Scientist: The target is a YjbR protein from Micrococcales, possibly a single domain of it. Its sequence: MTRNDRYEALRTALEQDPDLDVTAREGALFVRLTRFAFLEGDALAVRLPEGRADDLIERGIAELLRQDPELKARWVTIADTEDWSELAAEAHELASGHAPGNRS
The starting binder is an 83-residue minibinder: QSLFVETFEYFIDLLKEIGELDEKSVKSLKKLAKSVSKPERREFLKNIASIFRKEFKNSKRALDIIKFEKANLLDVLEMEESQ

Backbone model:
């Protein structure tokens, strides 16, 4: 299975779940009008909470794509397709307005 | 209408929903966003966010919306520029 096939499978699974409010637009994944995931070359780009993103980078699981100096979140790329489903779900949660810091 | 304009209008509507913008301001800001040329959008967003941070400095809820939606709008601009 190619990486593009893996991304299309992820996209389909997310779009088909009526509870997630996900749409594909211009090849990227949105919840309402907020982009949370897209395919960057052969890796999945996701925006994650800063602490989570930094942990994944330190562990060699993710690479930094873009920092936002004002937002406590980072876009990272994930090369291992086995991690895509879990991390896309975390990115969706952040984008839907459920930041991890507000859960307690 | 472009994704930038749609996303900016959503941001303005959020500030209206929490009571920080009145109907006249909402209409004016939406009209202005539609008139801004593509090359000027980054500077427009930067200026608006700066004005709003000063205007709503005593509203944590508004400041959180501004921070999140500015980041979202910058991402939209990045997306459009890499096409």
């Amino acid at each position: 299975m190619t990486r593009n096939d893996r991304y299309e499978a992820l996209r389909t699974a997310l779009e088909q779940d009526p509870d997630l409010d996900v749409t594909a637009r211009e090849g990227a994944l949105f919840v309402r009008l907020t982009r949370f995931a897209f395919l960057e070359g052969d890796a999945l780009a996701v925006r994650l909470p800063e602490g989570r993103a930094d942990d994944l980078i330190e562990r060699g699981i993710a690479e930094l794509l873009r920092q936002d100096p004002e937002l406590k979140a980072r876009w990272v790329t994930i090369a291992d397709t086995e991690d895509w489903s879990e991390l896309a779900a975390e990115a969706h949660e952040l984008a839907s307005g459920h930041a991890p810091g507000n859960r307690s | 209408q472009s994704l930038f304009v749609e996303t900016f209008e959503y941001f303005i509507d959020l500030l209206k929903e929490i009571g920080e913008l009145d109907e006249k301001s909402v209409k004016s800001l939406k009209k202005l966003a539609k008139s801004v040329s593509k090359p000027e959008r980054r500077e427009f967003l930067k200026n608006i966010a700066s004005i709003f941070r000063k205007e709503f400095k005593n509203s944590k809820r508004a400041l959180d919306i501004i921070k999140f939606e500015k980041a979202n709008l910058l991402d939209v601009l990045e997306m459009e520029e890499s096409q």
What does the site look like?

Colleague: Strands form its middle, with the target's Arg25, Phe30, Thr34, Arg35, Arg47, Arg66 and Trp75. Loops add Glu26, Leu33, Asp68, Glu70, Leu71 and Pro100, and a helix adds Leu94, Ala95 and His98. So it mixes greasy patches with many arginines and a few acids. The binder covers it mainly with helices one and four. Everything here, poses and outcomes alike, is computed by a model that judges the interface; nothing is measured.

Scientist: The starting design is the first reference, then. What happens to binding when the binder carries Glu6 to Asp, Lys70 to Met and Asn72 to Tyr?

Colleague: Binding probably deteriorates, by a large margin. In the reference, Glu6 on helix one forms a salt bridge with the target's Arg25. On helix four, Lys70 pairs with the target's Glu70, and Asn72 hydrogen-bonds to Thr34 and to the backbone of Leu33. The variant gets no trustworthy pose, so its new contacts can't be read. One likely factor is that Met70 has no charge to offer Glu70, but the three mutations came together. The reference stays.

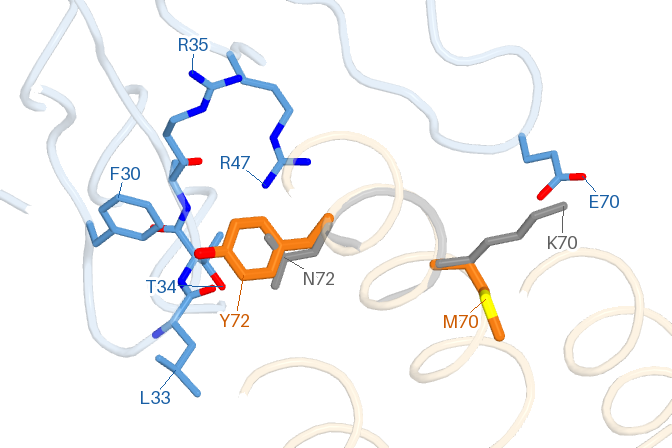
Close-up of Asn72 to Tyr and Lys70 to Met, laid onto the earlier design's pose, with old side chains gray, new ones orange and the target's Leu33, Thr34 and Glu70 among the residues in blue. Each close-up shows one of several predicted models, with close polar atoms joined by dashes; a bond that most other predictions lack is treated as absent in the text.

Scientist: I would like to know how the variant with Phe68 to Arg and Asp75 to Leu compares with the reference in its affinity for the target.

Colleague: It is predicted to fall far short. Both residues sit on helix four. Phe68 packs on the target's Thr34 and Leu71, while Asp75 makes salt bridges with Arg35 and Arg66 and lies against Trp75. The pair swaps a greasy ring for a charge and a charge for a greasy chain, which probably suits neither spot. The model can't place this variant reliably, so the reference stays.

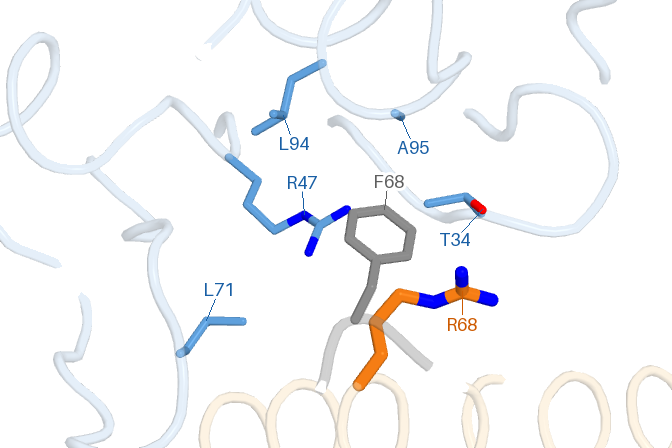
Close-up of Phe68 to Arg, with the target's Thr34, Arg47, Leu71, Leu94 and Ala95.

Scientist: Would Lys67 to Thr, Val76 to Ile and Gln83 to Asn be a step backward for this binder?

Colleague: No, a step forward, according to the model. Thr67, on helix four, still packs on the target's Glu70 and Leu71, as Lys67 did. Ile76, on the same helix, grazes Leu33, where Val76 had no steady contact. Residue 83, in the end loop, loses a faint touch on Glu26. These small shifts don't explain the gain, and nothing separates the three mutations. All three are carried forward in the new reference.

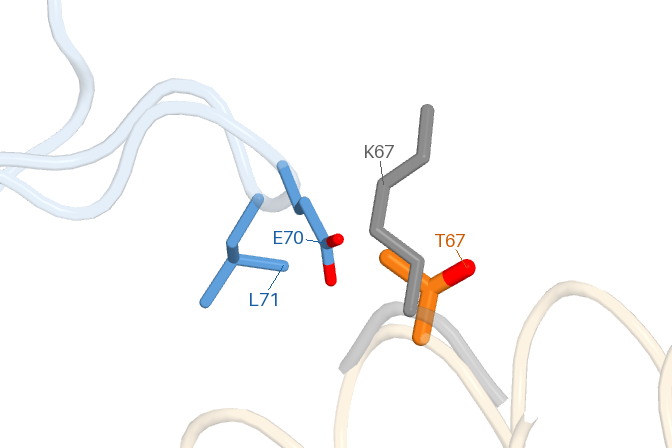
Close-up of Lys67 to Thr, with the target's Glu70 and Leu71.

Scientist: Does the variant with Leu14 to Phe and Ile65 to Val outperform this new reference?

Colleague: No, they are predicted to perform alike. Leu14 on helix one and Ile65 on helix four each make only a faint contact with the target's Pro100, and both contacts disappear. Such marginal touches probably contribute little. The reference stays.

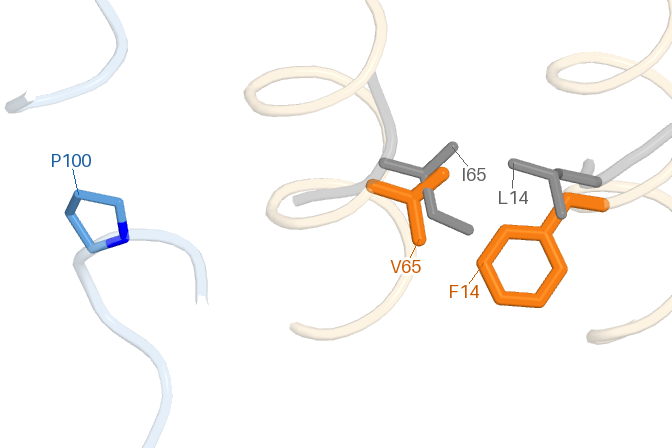
Close-up of Leu14 to Phe and Ile65 to Val, with the target's Pro100.

Scientist: Would the variant with Ala71 to Asp and Met79 to Ile be a stronger or a weaker candidate?

Colleague: Much weaker, by prediction. Both positions are on helix four. Ala71 packs on the target's Leu71; Asp71 still does, and gains a salt bridge with Arg47, but it also lies near Asp68, which has the same charge. Met79 packs on Phe30 and Arg35, and Ile79 keeps only Arg35. The repulsion and the lost packing may both count, though the pair can't be split. The reference stays.

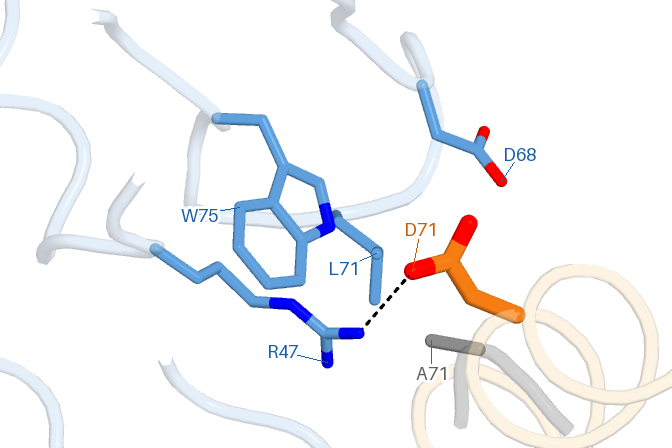
Close-up of Ala71 to Asp, with the target's Arg47, Asp68, Leu71 and Trp75.

Scientist: What happens to binding with Thr7 to Val, Ala71 to Val and Asn72 to Gln?

Colleague: Binding probably stays level. Val7, on helix one, packs on the target's Leu33, which Thr7 only brushed. Val71 keeps Leu71 and adds Asp68. Gln72 loses the hydrogen bond Asn72 made to the backbone of Leu33, and its packing on Thr34 fades to a light touch. Elsewhere, packing on Pro100 grows while the salt bridge from the binder's Arg53 to Glu70 goes. Gains and losses seem to offset each other. The reference stays.

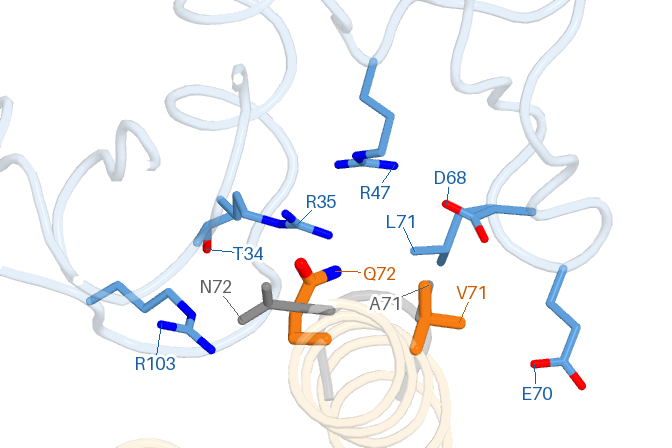
Close-up of Asn72 to Gln and Ala71 to Val, with target residues including Thr34, Arg35, Arg47, Asp68 and Leu71.

Scientist: And how does the variant with Thr67 to Arg and Asp75 to Trp compare with the reference?

Colleague: It falls far short in the predictions. Thr67 packs on the target's Glu70 and Leu71, and Asp75 holds its salt bridges to Arg35 and Arg66. Trp75 can't supply the negative charge those arginines pair with, a probable part of the loss. No dependable pose comes out, so Arg67's role stays unknown. The reference stays.

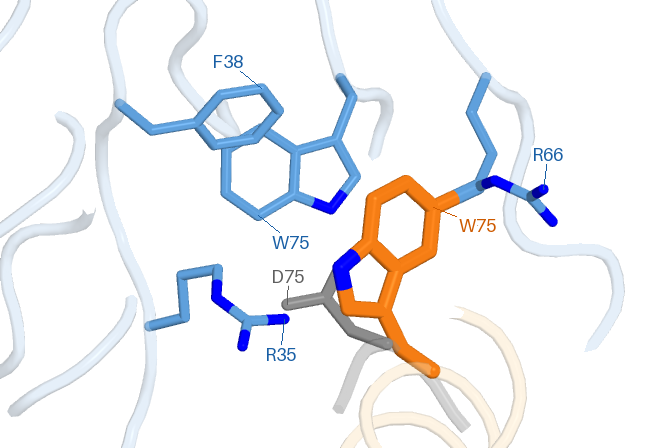
Close-up of Asp75 to Trp, with the target's Arg35, Phe38, Arg66 and Trp75.

Scientist: Would Arg61 to Lys with Met79 to Gln be a step backward?

Colleague: Yes, the model expects much worse binding. Arg61, at the start of helix four, packs on the target's Pro100, and Lys61 loses that. Gln79 gains hydrogen bonds to Arg35 and to the backbone of Glu26, but gives up Met79's packing on Phe30. A polar chain probably suits that greasy neighbor less well, and the new hydrogen bonds don't rescue the pair. The reference stays.

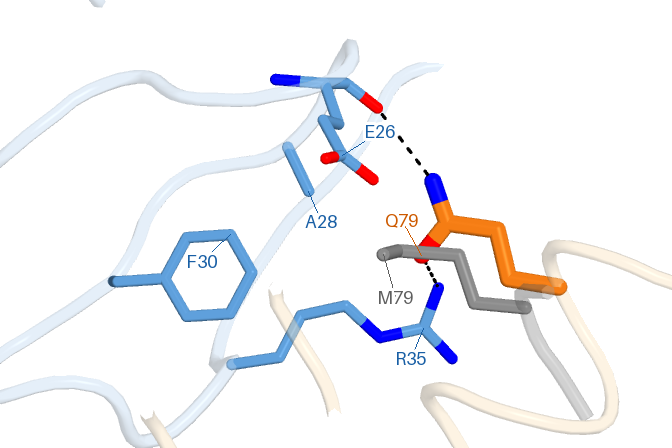
Close-up of Met79 to Gln, with the target's Glu26, Ala28, Phe30 and Arg35.

Scientist: Does the variant with Ile18 to Val and Lys70 to Arg outperform the reference?

Colleague: No, the two are predicted to be about equal. Arg70 keeps the salt bridge to the target's Glu70, as expected when one positive side chain replaces another. Residue 18, on helix one, has no steady contact as Ile and only grazes Pro100 as Val. The reference stays.

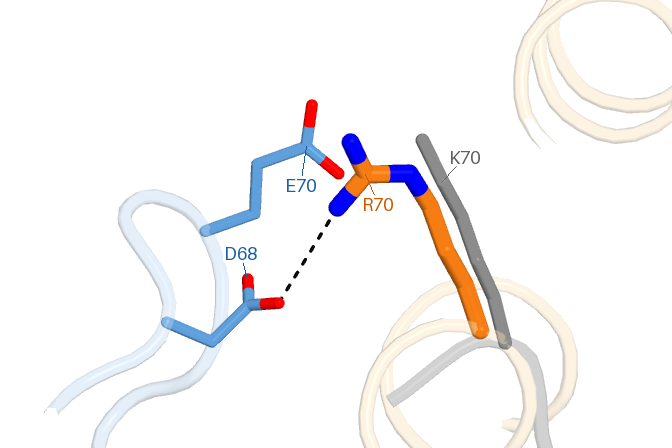
Close-up of Lys70 to Arg, with the target's Asp68 and Glu70.

Scientist: Would Glu6 to Tyr, Tyr10 to Trp and Glu69 to Arg together make a stronger or a weaker candidate?

Colleague: Weaker, the model suggests. Tyr6 packs on the target's Leu33 but gives up the salt bridge to Arg25, perhaps the costly part. Trp10, also on helix one, keeps Leu33 and adds Arg32 and Ala99. Arg69, on helix four, gains hydrogen bonds to Thr34 and to the backbone of His98, where Glu69 had no steady contact. So more contacts don't mean a better prediction. The reference stays.

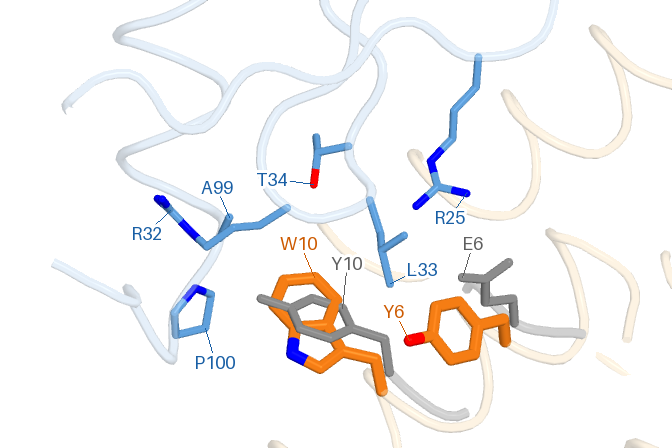
Close-up of Tyr10 to Trp and Glu6 to Tyr, with target residues including Arg25, Arg32, Leu33, Ala99 and Pro100.

Scientist: What happens to binding with Phe68 to Met and Ile76 to Val?

Colleague: Binding probably deteriorates sharply. In this reference, Phe68 packs on the target's Thr34, Leu71, Ala95 and His98; Met68 keeps only His98. Val76 loses Ile76's faint touch on Leu33. Met is greasy too, so the likely loss is the broad aromatic ring, although the mutations weren't tested apart. The reference stays.

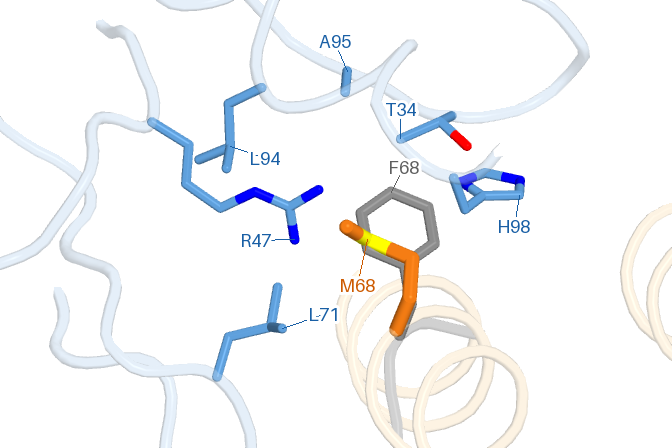
Close-up of Phe68 to Met, with target residues including Thr34, Leu71, Leu94, Ala95 and His98.

Scientist: How does the variant with Arg53 to Asn and Asp75 to Trp compare with the reference?

Colleague: It is predicted to be far worse. Arg53, on helix three, has a salt bridge with the target's Glu70 that uncharged Asn can't make, and Trp75 again removes the negative charge facing Arg35 and Arg66. Either could contribute. The pose is too uncertain to show more, and the reference stays.

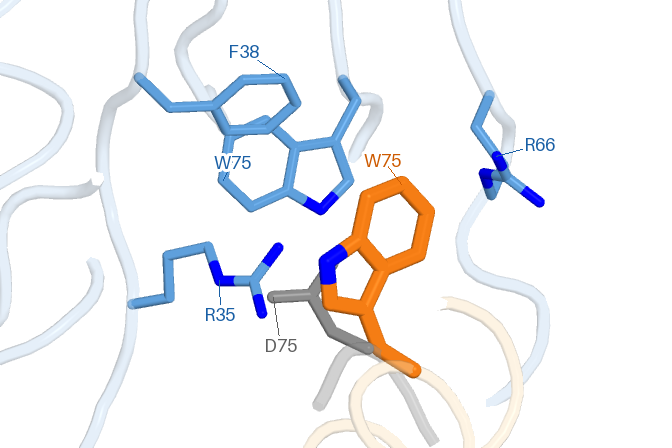
Close-up of Asp75 to Trp, here tried with Arg53 to Asn, with the target's Arg35, Phe38, Arg66 and Trp75.

Scientist: Would Glu69 to Met with Glu78 to Gln be a step backward?

Colleague: Yes, binding is expected to worsen. Met69 has no steady contact, and neither did Glu69. Gln78, near the end of helix four, packs on the target's Arg66 as Glu78 did, but without a negative charge to set against it, which may matter. Nearby, Phe68 loses Thr34, and Asn72 trades its hydrogen bond at Leu33 for one to Arg47. The reference stays.

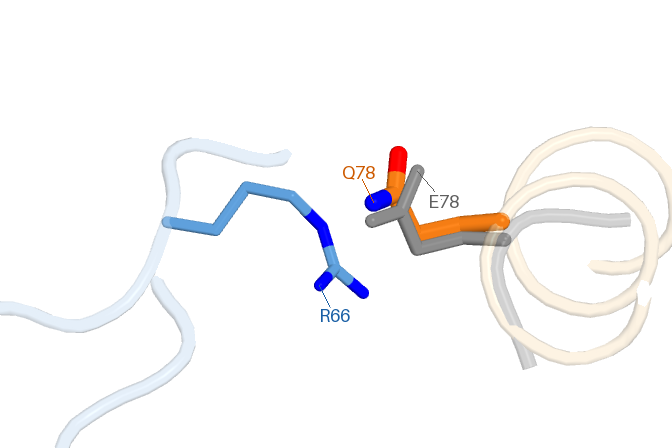
Close-up of Glu78 to Gln, with the target's Arg66.

Scientist: Does the variant with Tyr10 to Ile, Asp75 to Phe and Glu78 to His outperform the reference?

Colleague: No, it is predicted to underperform badly. Tyr10 packs on the target's Leu33, Asp75 bridges Arg35 and Arg66, and Glu78 lies on Arg66. The trial strips two negative charges from beside arginines, a plausible cause. The model commits to no pose, so the three effects can't be untangled. The reference stays.

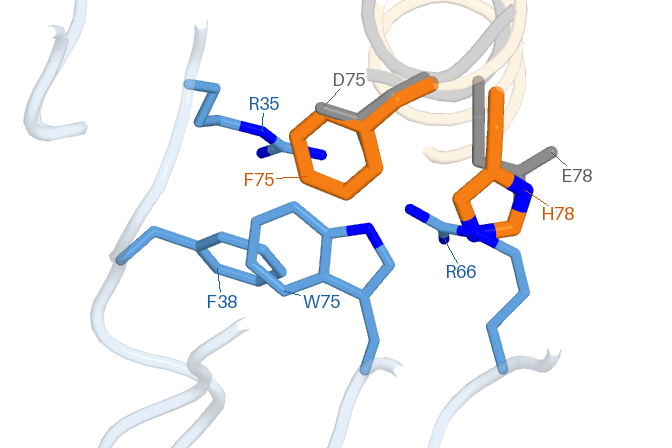
Close-up of Asp75 to Phe and Glu78 to His, laid onto the earlier design's pose, with the target's Arg35, Phe38, Arg66 and Trp75.

Scientist: Would Asn72 to Ala with Asp75 to Glu give a stronger or a weaker candidate?

Colleague: Much weaker, by prediction. Ala72 loses the hydrogen bond to the backbone of the target's Leu33 and merely brushes Leu33 and Thr34. Glu75 keeps both salt bridges and gains a hydrogen bond to Trp75, yet it comes close to the like-charged Asp68. Losing Asn72's polar group is one likely cost; Glu75's longer chain may be another. The reference stays.

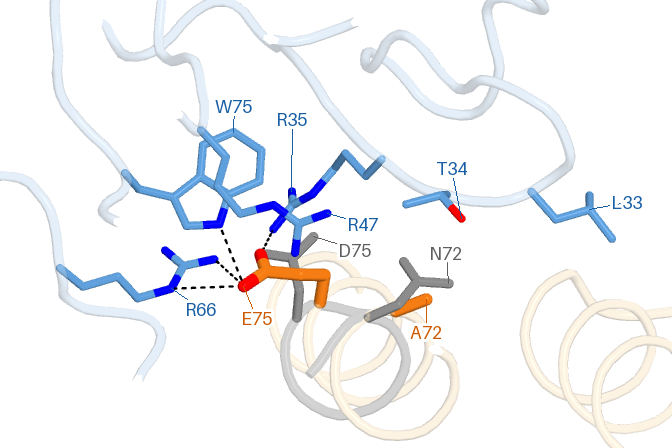
Close-up of Asp75 to Glu and Asn72 to Ala, with the target's Leu33, Thr34, Arg35, Arg47, Arg66 and Trp75.

Scientist: What happens to binding with Glu6 to Asp and Glu17 to Asp?

Colleague: Binding probably deteriorates. Asp6 keeps the salt bridge to the target's Arg25, and residue 17, on helix one, has no steady contact either way. Elsewhere, Thr67 loses Leu71 and Phe68 loses Ala95, while Ile65 gains Pro100 and Met79 gains Glu26. Asp6 is shorter, which may shift how the helices settle, but the contacts don't settle the matter. The reference stays.

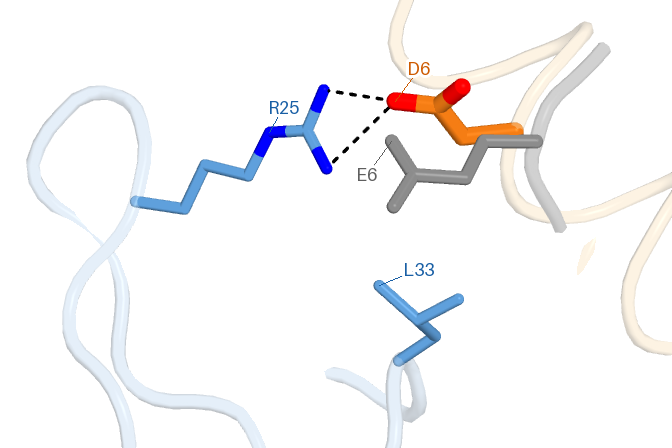
Close-up of Glu6 to Asp, with the target's Arg25 and Leu33.

Scientist: How does the variant with Glu6 to Lys and Asp75 to Glu compare with the reference?

Colleague: It falls far short, in the model's view. Lys6 would set a positive charge against the target's Arg25 where Glu6 made a salt bridge, so repulsion is a likely contributor. Glu75 keeps the charge of Asp75, but no reliable pose shows what it does here. The reference stays.

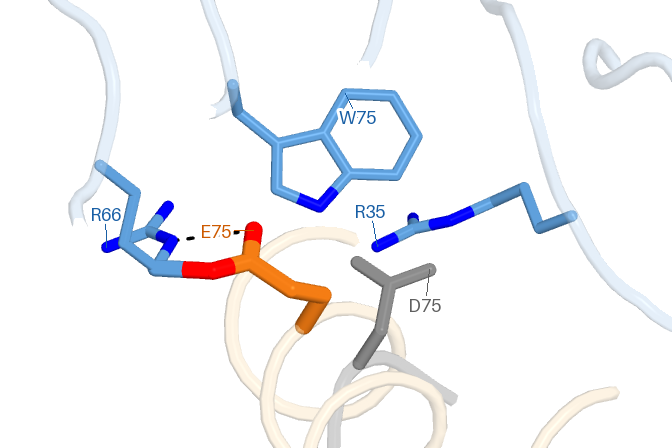
Close-up of Asp75 to Glu, here tried with Glu6 to Lys, with the target's Arg35, Arg66 and Trp75.

Scientist: Would Glu6 to Gly, Ile18 to Phe and Asp75 to Glu be a step backward?

Colleague: Yes, a large one by prediction. Gly6 has no side chain to pair with the target's Arg25, probably part of the cost. Phe18 is bulkier than Ile18, which had no steady contact. Again the pose is unreliable, and the shares can't be divided. The reference stays.

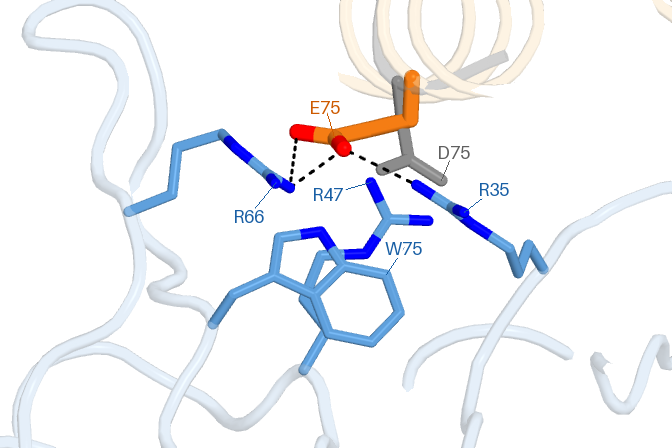
Close-up of Asp75 to Glu, here tried with Glu6 to Gly and Ile18 to Phe, with the target's Arg35, Arg47, Arg66 and Trp75.

Scientist: Does the variant with Glu17 to Asp and Glu69 to Gln outperform the reference?

Colleague: Yes, it is predicted to outperform it. Gln69 hydrogen-bonds to the target's Thr34 and to the backbone of His98, where Glu69 had no steady contact; Asp17 still touches nothing steadily. Those polar contacts are the likeliest source of the gain, though the mutations came as a pair. The gain comes despite the loss of Arg53's bridge to Glu70 and Asp75's to Arg35. Both mutations are carried forward.

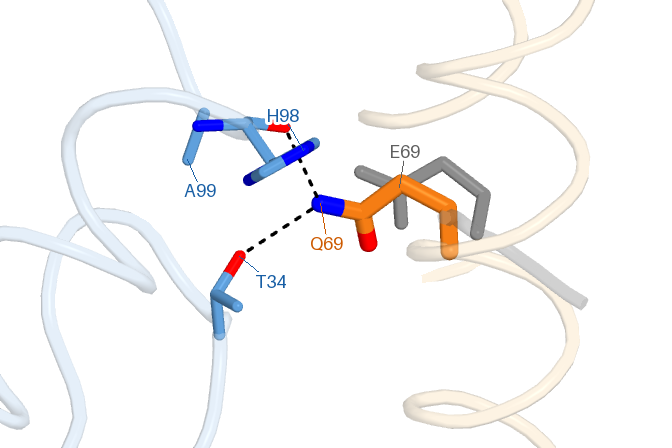
Close-up of Glu69 to Gln, with the target's Thr34, His98 and Ala99.

Scientist: Which design ends up best?

Colleague: This last one, predicted to be far better than the start. It carries Glu17 to Asp, Lys67 to Thr, Glu69 to Gln, Val76 to Ile and Gln83 to Asn: QSLFVETFEYFIDLLKDIGELDEKSVKSLKKLAKSVSKPERREFLKNIASIFRKEFKNSKRALDIITFQKANLLDILEMEESN

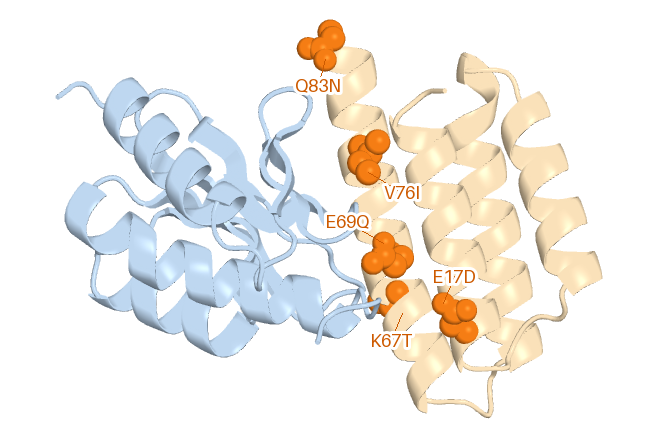
The whole final complex, with the target pale blue, the binder pale orange and the side chains that differ from the start as orange spheres.

Scientist: So what does this target want from a binder?

Colleague: The predictions favor acids facing its arginines. Keep Glu6 for the target's Arg25, since every replacement tried came with a loss, even Asp. Keep Asp75 for the arginines around it: Leu, Trp, Phe and Glu all appeared in much worse variants, so charge alone may not be enough. Glu78 also looks worth keeping beside Arg66.

Phe68 should stay a broad aromatic, packed among Thr34, Leu71, Leu94, Ala95 and His98. Tyr10 suits the patch by Leu33, and Met79 suits Phe30, where greasy and flexible seems better than polar or branched. Position 70 wants a positive charge for Glu70, and Lys or Arg serves. At 69, Gln looks best, though Arg made the same hydrogen bonds in a losing trio. At 72, Asn or Gln is tolerated, while Tyr and Ala came with large losses. Small Thr does well at 67.

Avoid removing acids near the arginines, putting an acid at 71 near Asp68, or judging a variant by its number of contacts. Most mutations were tried in company, so these are leanings, and whether any of these designs really binds is unknown.